# What a nanobody needs to hold a thioesterase-like domain

The target is the fluoroacetyl-CoA-specific thioesterase-like domain-containing protein.

Target sequence: MSLEIGTKATIDYKVLNKDLAANLQISKDDAFPEVFATARMVALMECSAAKMMLPLLKDGELSVGVEVNIKHLAPTLEGDTAISTATFVGMEGKLFKFEIEVVDSGGVIGNGTHTRAIVSNERLMNGAKKRVEK

Starting nanobody, with residues numbered sequentially along the chain: DVQLQESGGGLVQAGGSLRLSCAASGSISSLFEMGWWRQAPGKEREFVARIYVNGKTNLADSVKGRFTISIDSAENTLALQMNRLKPEDTAVYYCFADGARNYWGQGTQVTVSS

Co-folded model of the target and the binder:
């Protein structure tokens, strides 16, 4: 049985030092503030949607993100709790569509839409290897 | 909003059984899962069992084979059947629901004497 439209799931997540933008450097010159990173808020949002797909997965299957379209509206400090709530809003073909809102102790900090697919882990990993073979 | 009320806790000898119940009321149509968590003194609250809206269940490894989770969807009542109880199962057991927020019951004490 698939998800019904309007089903919601929530994750309460304490923001840790590892989640701060200041700690997400790609180059040596990157300098970002000591607040909850947008990339980490996106990860939390993905996890709240993926949580809803867990009971739908067969052995060897995982869900993967296909589209993320979000706004990060307010900064959150280390130690505060970010609360992500996903709502299932329907299917687009085989893709699962979600609306997601994140709040902290001060209110809404982000929102947006997210789309996920079910994949075979083995086929996904094999395909990734094949993409780069000559 | 969702309200959760546990019942069925108490004192039992090791090897015995208890059945916990949780009545759910309010805005329950959007819930994704219901379940049980427990907290022993001085420890973090830990997962025990869950049942998803599609009927699929998960149990913590420490209780697999001993505990069974079920739901009466007509009465919106979650149950935890606990068999072969051990002193290590002593804790406050909380009914949990996930939906528009995380919802928690007040907890019911389970004490397993050796």
């Amino acid at each position: 049985m698939s998800l019904e439209i309007g089903t919601k799931a929530t994750i309460d997540y304490k923001v840790l030092n590892k989640d701060l933008a200041a700690n997400l450097q790609i180059s040596k010159d990157d300098a970002f503030p000591e607040v909850f990173a947008t990339a980490r808020m996106v990860a939390l949002m993905e996890c709240s949607a993926a949580k809803m797909m867990l009971p739908l997965l067969k052995d060897g299957e995982l869900s993967v993100g296909v589209e993320v379209n979000i706004k990060h509206l307010a900064p959150t400090l280390e130690g505060d709790t970010a609360i992500s709530t996903a709502t299932f809003v329907g299917m687009e073909g085989k893709l699962f569509k979600f609306e997601i809102e994140v709040v902290d102790s001060g209110g809404v900090i982000g929102n947006g839409t997210h789309t996920r697919a079910i994949v075979s882990n083995e086929r996904l990993m094999n395909g990734a290897k094949k993409r780069v073979e000559k | 909003d969702v309200q959760l009320q546990e019942s069925g806790g108490g004192l039992v000898q090791a090897g015995g059984s208890l059945r916990l119940s949780c009545a759910a009321s309010g805005s329950i149509s959007s819930l994704f899962e219901m379940g049980w968590w427990r907290q022993a003194p001085g420890k973090e609250r830990e997962f025990v069992a869950r049942i998803y809206v599609n009927g699929k269940t998960n149990l913590a490894d420490s209780v697999k084979g001993r505990f069974t989770i079920s739901i009466d969807s007509a009465e919106n009542t979650l149950a935890l059947q606990m068999n072969r109880l051990k002193p290590e199962d002593t804790a406050v057991y909380y009914c949990f629901a996930d939906g528009a927020r995380n919802y928690w019951g007040q907890g019911t004490q389970v004490t397993v004497s050796s």

The structures and binding outcomes here are all computed, not measured, so experiments may tell a different story.

## 1. N102I

Q: Predict the outcome of N102I on complex formation with the target.

A: Complex formation is predicted to be disfavoured, so the parent sequence keeps N102. This residue sits in CDR3, where the asparagine hydrogen-bonds with the target's D12. The model finds no reliable placement for I102. A likely reason is that isoleucine's side chain is purely hydrocarbon and cannot replace that hydrogen bond.

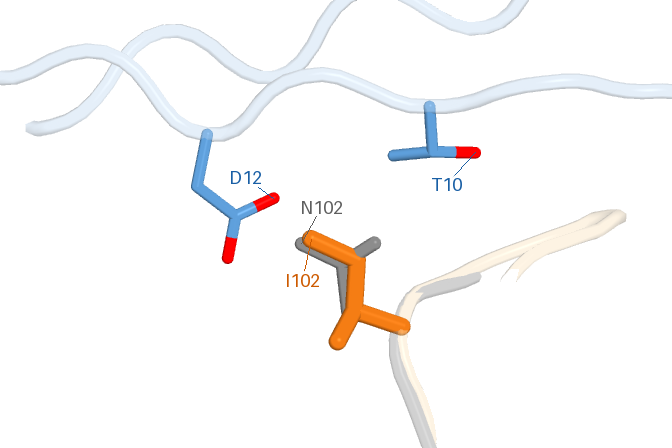
N102I beside the target's T10 and D12, with the old side chain in grey, the new one in orange and the target's residues in blue. Here and below, any dashes link polar atoms that lie close in one sampled model; the discussion ignores those that don't recur across predictions.

## 2. F32M/G99H

Q: Does the F32M/G99H variant retain less affinity for the target than the parent sequence?

A: Yes, it is predicted to retain far less, and neither edit is kept. In the parent, F32 in CDR1 packs against the target's T7, A9, K51, M52 and P55, while G99 in CDR3 uses its backbone to hydrogen-bond with T10. Neither new residue can be placed with confidence. Methionine is nonpolar but lacks phenylalanine's flat ring, and histidine puts a side chain where there was none. Either change could be responsible, and the pair doesn't say which.

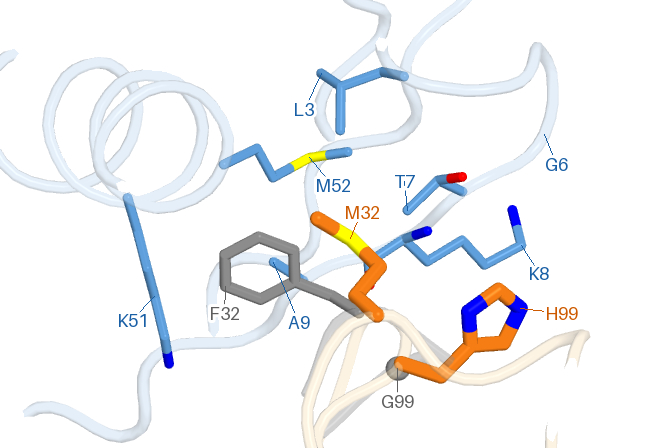
F32M and G99H, laid onto the parent's pose, near the target's L3, G6, T7, K8, A9, K51 and M52.

## 3. F32I/Y52E

Q: Would ordering F32I/Y52E give me a better binder than I have now?

A: No, a much worse binder, according to the prediction. The parent sequence stands. F32 is the CDR1 ring resting on T7, A9, K51, M52 and P55 of the target, and Y52 in CDR2 also packs on P55. The variant has no trustworthy modelled contacts at either position. The probable trouble is that both edits remove an aromatic ring, and Y52E also brings a negative charge to a spot that faces a proline. Their separate shares are unknown.

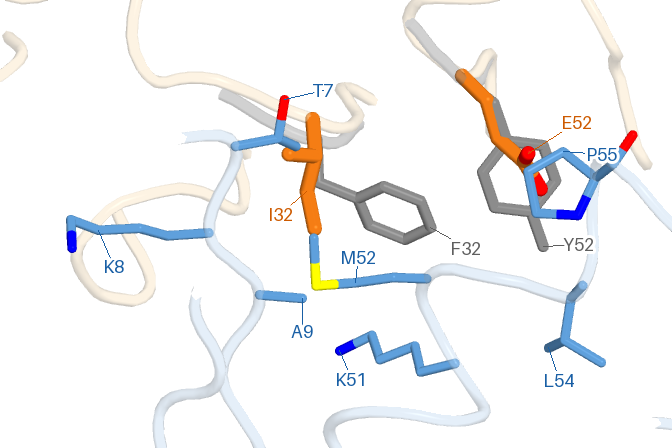
F32I and Y52E, laid onto the parent's pose, near the target's T7, K8, A9, K51, M52, L54 and P55.

## 4. D98Q/G99M

Q: Does D98Q/G99M help or hurt?

A: It hurts, and by a large margin in the prediction, so both positions revert. D98, in CDR3, does several jobs in the parent: it packs on the target's A9, its side chain hydrogen-bonds to the backbone of T10, and it forms a salt bridge with K51. Next to it, G99 offers a backbone hydrogen bond to T10. The model settles on no dependable position for Q98 or M99. Glutamine is polar but uncharged, so it cannot form the salt bridge, which may explain part of the loss. M99 may add to it.

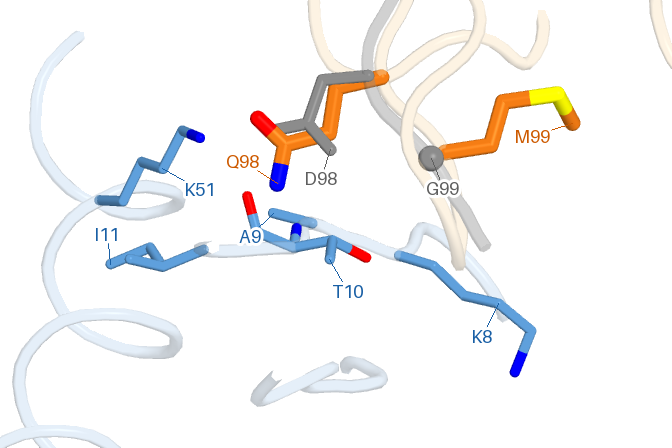
D98Q and G99M, laid onto the parent's pose, near the target's K8, A9, T10, I11 and K51.

## 5. F32Q/G99E

Q: Is binding to the target worse or better with F32Q/G99E?

A: Much worse, by the model's estimate, and the parent sequence is unchanged. F32 fills a largely nonpolar patch made by T7, A9, M52 and P55 together with K51 of the target, and G99 makes its backbone hydrogen bond to T10. Contacts for Q32 and E99 cannot be modelled reliably. Glutamine is polar and has no ring, so it is probably a poor match for that patch. The glutamate at 99 may matter as well, and this variant cannot separate the two.

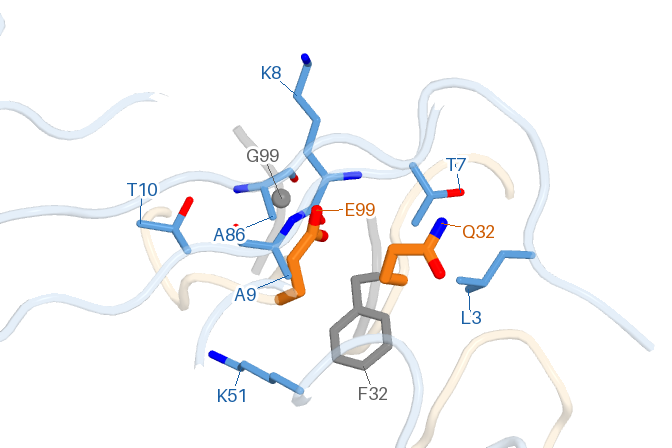
F32Q and G99E, laid onto the parent's pose, near the target's L3, T7, K8, A9, T10, K51 and A86.

## 6. L31S/G99S

Q: Would you be so kind as to tell me whether the L31S/G99S variant binds the target more tightly or more loosely than the parent sequence does?

A: Far more loosely, unfortunately, if the prediction holds. Neither serine is carried forward. L31, in CDR1, only grazes the target's T7 and K8 in the parent, whereas G99 hydrogen-bonds to T10 through its backbone. The variant's own contacts are too uncertain to read. Because L31 contributes so little direct contact, suspicion leans towards G99S, where even a small side chain may be unwelcome. That remains a guess, since the edits came together.

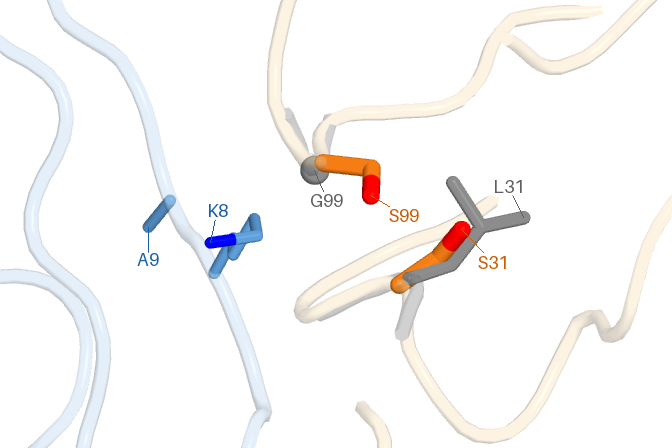
L31S and G99S near the target's K8 and A9.

## 7. E33Y/G99N

Q: Predict the outcome of E33Y/G99N on complex formation with the target.

A: Complex formation is predicted to be strongly disfavoured, and both edits are dropped. E33 lies in CDR1 and makes only a slight contact with the target's K51. G99 is again the CDR3 glycine whose backbone hydrogen-bonds to T10. Neither Y33 nor N99 gets a clear position in the model. Tyrosine is larger than glutamate and loses its negative charge near a lysine, while asparagine adds bulk at 99. Either could contribute.

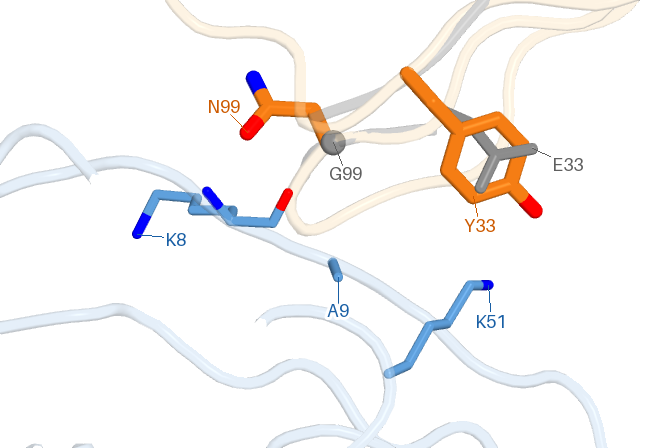
E33Y and G99N, laid onto the parent's pose, near the target's K8, A9 and K51.

## 8. S30V/V53S

Q: Does the S30V/V53S variant retain less affinity for the target than the parent sequence?

A: Yes, far less is the prediction, so S30 and V53 both stay. S30, in CDR1, pairs with the target's K8 through a hydrogen bond between the two backbones. V53, in CDR2, has no lasting contact with the target. The model offers no dependable contacts for the new residues. The known contacts don't explain so large a drop: the S30 bond doesn't depend on its side chain, and V53 has little to lose.

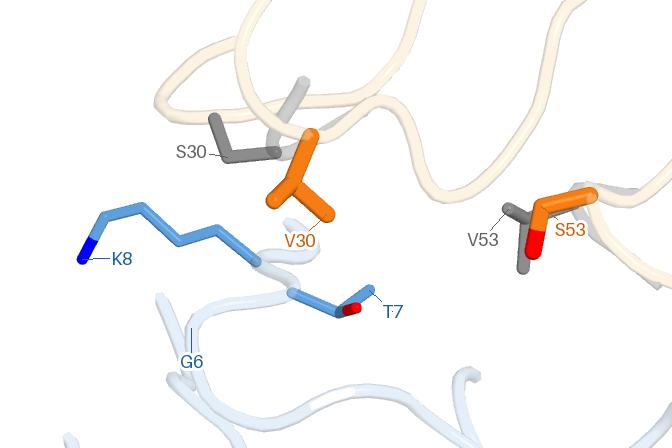
S30V and V53S, laid onto the parent's pose, near the target's G6, T7 and K8.

## 9. S30G/G99Y

Q: Would ordering S30G/G99Y give me a better binder than I have now?

A: No, the model expects a much worse one, and the parent sequence is retained. Both original residues work through their backbones, S30 with the target's K8 and G99 with T10. The new pair has no confidently modelled interface. One plausible cause is size: tyrosine is a very large replacement for glycine. S30G also removes a side chain, though, and its effect isn't isolated here.

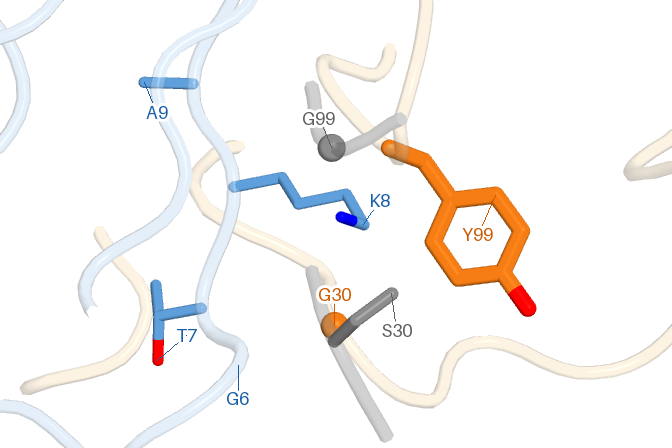
S30G and G99Y near the target's G6, T7, K8 and A9.

## 10. R101Q/N102H

Q: Does R101Q/N102H help or hurt?

A: It helps, with a large predicted gain, and both edits enter the parent sequence. R101, in CDR3, barely meets the target's T10, and Q101 does no more. The visible change is next door. N102 hydrogen-bonded with D12; H102 gives that up, packs on T10 and hydrogen-bonds to T10's backbone through its side chain. Elsewhere, the binder's K56 gains a side-chain hydrogen bond to the backbone of the target's P55. Histidine's ring can both pack and hydrogen-bond, which may be why it suits this spot. Still, R101Q was never tested apart from it.

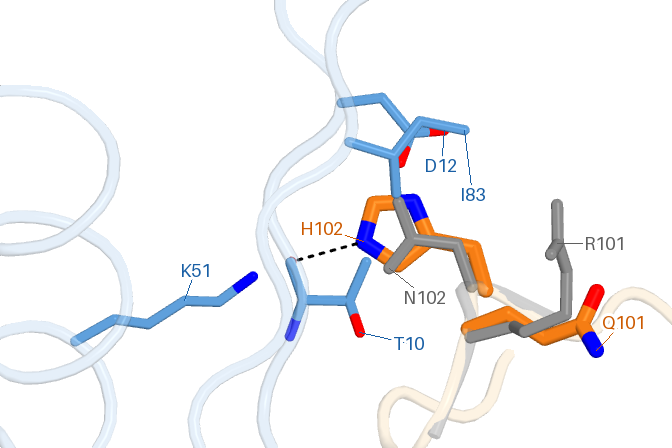
R101Q and N102H near the target's T10, D12, K51 and I83.

## 11. S30T/F32Y

Q: Is binding to the target worse or better with S30T/F32Y?

A: Much worse, the model predicts, and neither edit joins the parent sequence. S30 holds its backbone-to-backbone hydrogen bond with the target's K8, and F32 packs over T7, A9, K51, M52 and P55. The model cannot settle where T30 and Y32 would go. Tyrosine keeps the aromatic ring but adds a hydroxyl, and that polar group may sit badly in a spot filled by plain phenylalanine. On this evidence alone, S30T could share the blame.

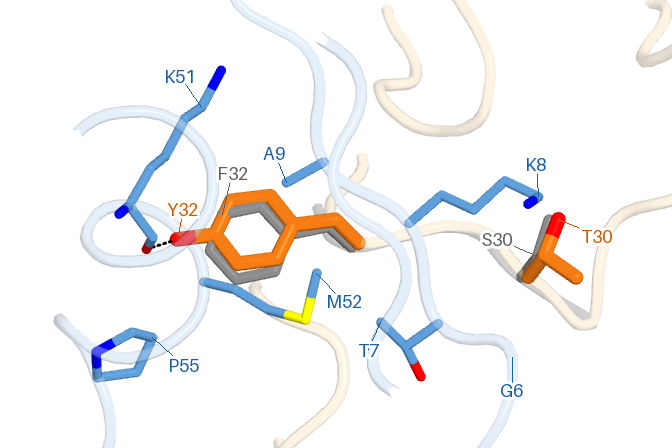
S30T and F32Y near the target's G6, T7, K8, A9, K51, M52 and P55.

## 12. S30T/N54I

Q: Would you be so kind as to tell me whether the S30T/N54I variant binds the target more tightly or more loosely than the parent sequence does?

A: More tightly, by the model's prediction, and both edits are carried forward. T30 keeps the backbone hydrogen bond with the target's K8 and adds packing on G6 and K8. In CDR2, N54 packed on M1 and P55 and hydrogen-bonded to P55's backbone. I54 loses that bond but packs on M1, P55 and L56. A nonpolar side chain probably suits these neighbours better. The gain belongs to the pair, but it does show that T30 can be tolerated, which shifts suspicion for the previous variant towards F32Y.

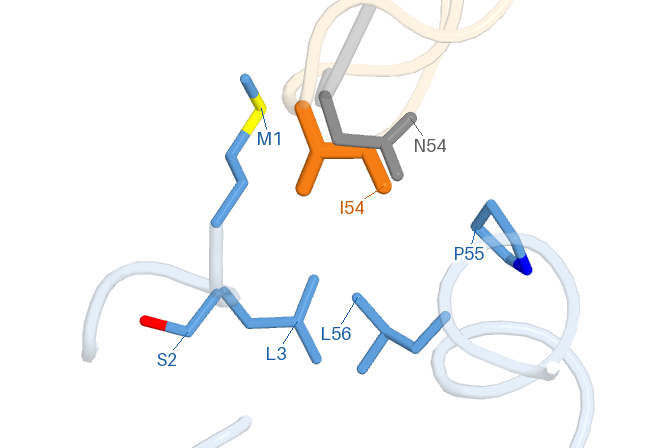
N54I near the target's M1, S2, L3, P55 and L56.

## 13. F32L/G99D

Q: Predict the outcome of F32L/G99D on complex formation with the target.

A: Complex formation is predicted to be strongly disfavoured, leaving the parent sequence as it was. F32 still packs on the target's T7, A9, K51, M52 and P55, and G99's backbone still hydrogen-bonds to T10. L32 and D99 have no well-defined place in the model. Leucine is nonpolar, so greasiness alone may not be enough at 32 without the ring. Aspartate at 99 is an equally possible culprit.

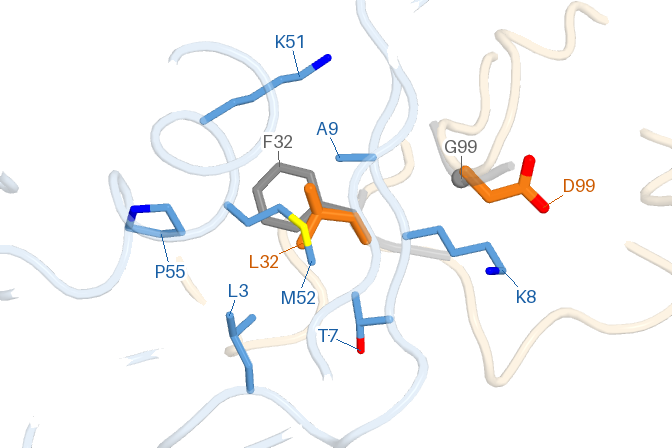
F32L and G99D, laid onto the parent's pose, near the target's L3, T7, K8, A9, K51, M52 and P55.

## 14. D98L

Q: Does the D98L variant retain less affinity for the target than the parent sequence?

A: Yes, it is predicted to retain far less, and D98 stays. Here the position is tested alone. D98 packs on the target's A9, hydrogen-bonds to T10's backbone and forms a salt bridge with K51. L98 cannot be placed confidently. Leucine has neither charge nor hydrogen-bonding groups in its side chain, so it probably leaves K51 without its partner.

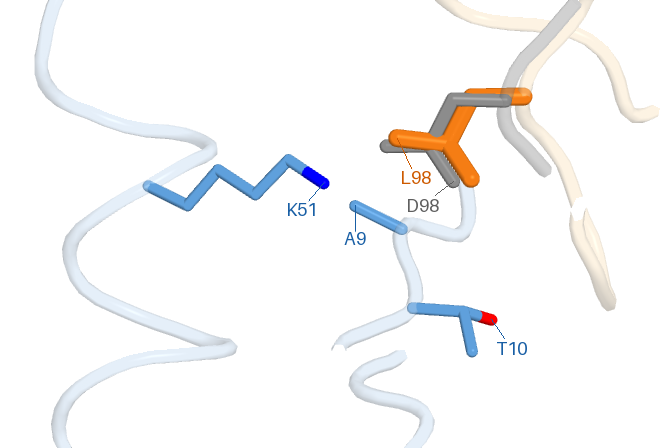
D98L, laid onto the parent's pose, near the target's A9, T10 and K51.

## 15. D98Y

Q: Would ordering D98Y give me a better binder than I have now?

A: No, a much worse binder is expected, and the aspartate remains. Again there is no second edit to confuse matters. The parent's D98 contacts A9, T10 and K51 of the target, while the model gives no firm contacts for Y98. Tyrosine can hydrogen-bond, but it is bulky and normally uncharged, so the loss of the salt bridge to K51 is a likely reason.

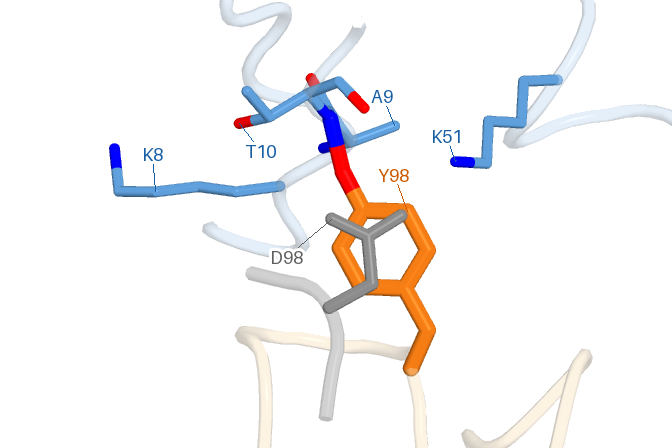
D98Y near the target's K8, A9, T10 and K51.

## 16. V53Q

Q: Does V53Q help or hurt?

A: It helps, the model predicts, and Q53 is added to the parent sequence. In CDR2, V53 touched the target's L3 and T7 only lightly. Q53 packs on E4 and T7, and its side chain hydrogen-bonds to E4's backbone and with T7. T30 loses its packing on K8, a cost that seems to be outweighed. Glutamine's polar side chain can form hydrogen bonds that valine's cannot, which probably accounts for the gain.

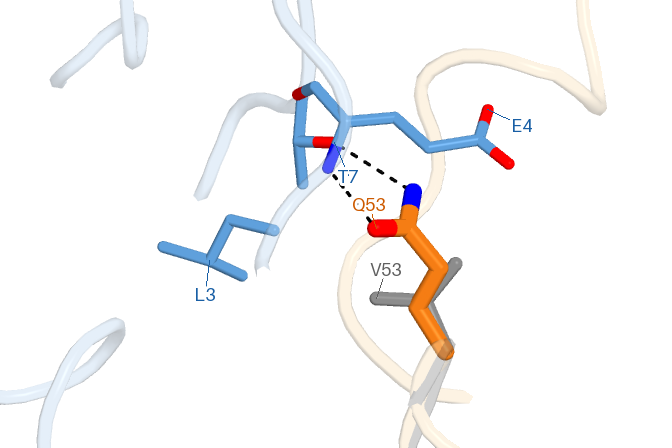
V53Q near the target's L3, E4 and T7.

## The best design

The best predicted binder carries S30T, V53Q, N54I, R101Q and N102H, and is predicted to bind far better than the starting nanobody.

Final sequence: DVQLQESGGGLVQAGGSLRLSCAASGSISTLFEMGWWRQAPGKEREFVARIYQIGKTNLADSVKGRFTISIDSAENTLALQMNRLKPEDTAVYYCFADGAQHYWGQGTQVTVSS

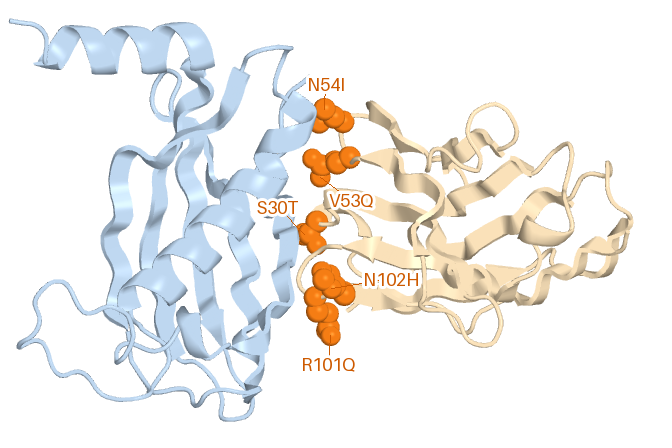
The whole final complex, with the target in pale blue, the binder in pale orange, and the side chains that differ from the start as orange spheres.

## What this target wants from a binder

The predictions favour a negative charge at binder position 98, facing the target's K51. This is the firmest lesson, because leucine and tyrosine each fail there alone. They also favour phenylalanine at 32, against T7, A9, K51, M52 and P55: methionine, isoleucine, leucine, glutamine and tyrosine all appear in much weaker variants, though always beside another edit. G99 looks best left as glycine, with its backbone bonded to T10. Every replacement tried there coincides with a large loss, but none was tested alone.

Around the target's P55, the modelled interface uses an aromatic Y52 and a nonpolar I54 that also reaches M1 and L56. At 53, a polar side chain able to hydrogen-bond with E4 and T7 is preferred; glutamine does this, while serine appears only in a failed pair. At 102, histidine against T10 looks favourable, though it arrived with R101Q, and isoleucine does not. Threonine at 30 is acceptable in the right company. What to avoid, on these predictions, is losing the charge at 98, replacing the ring at 32, or adding any side chain at 99.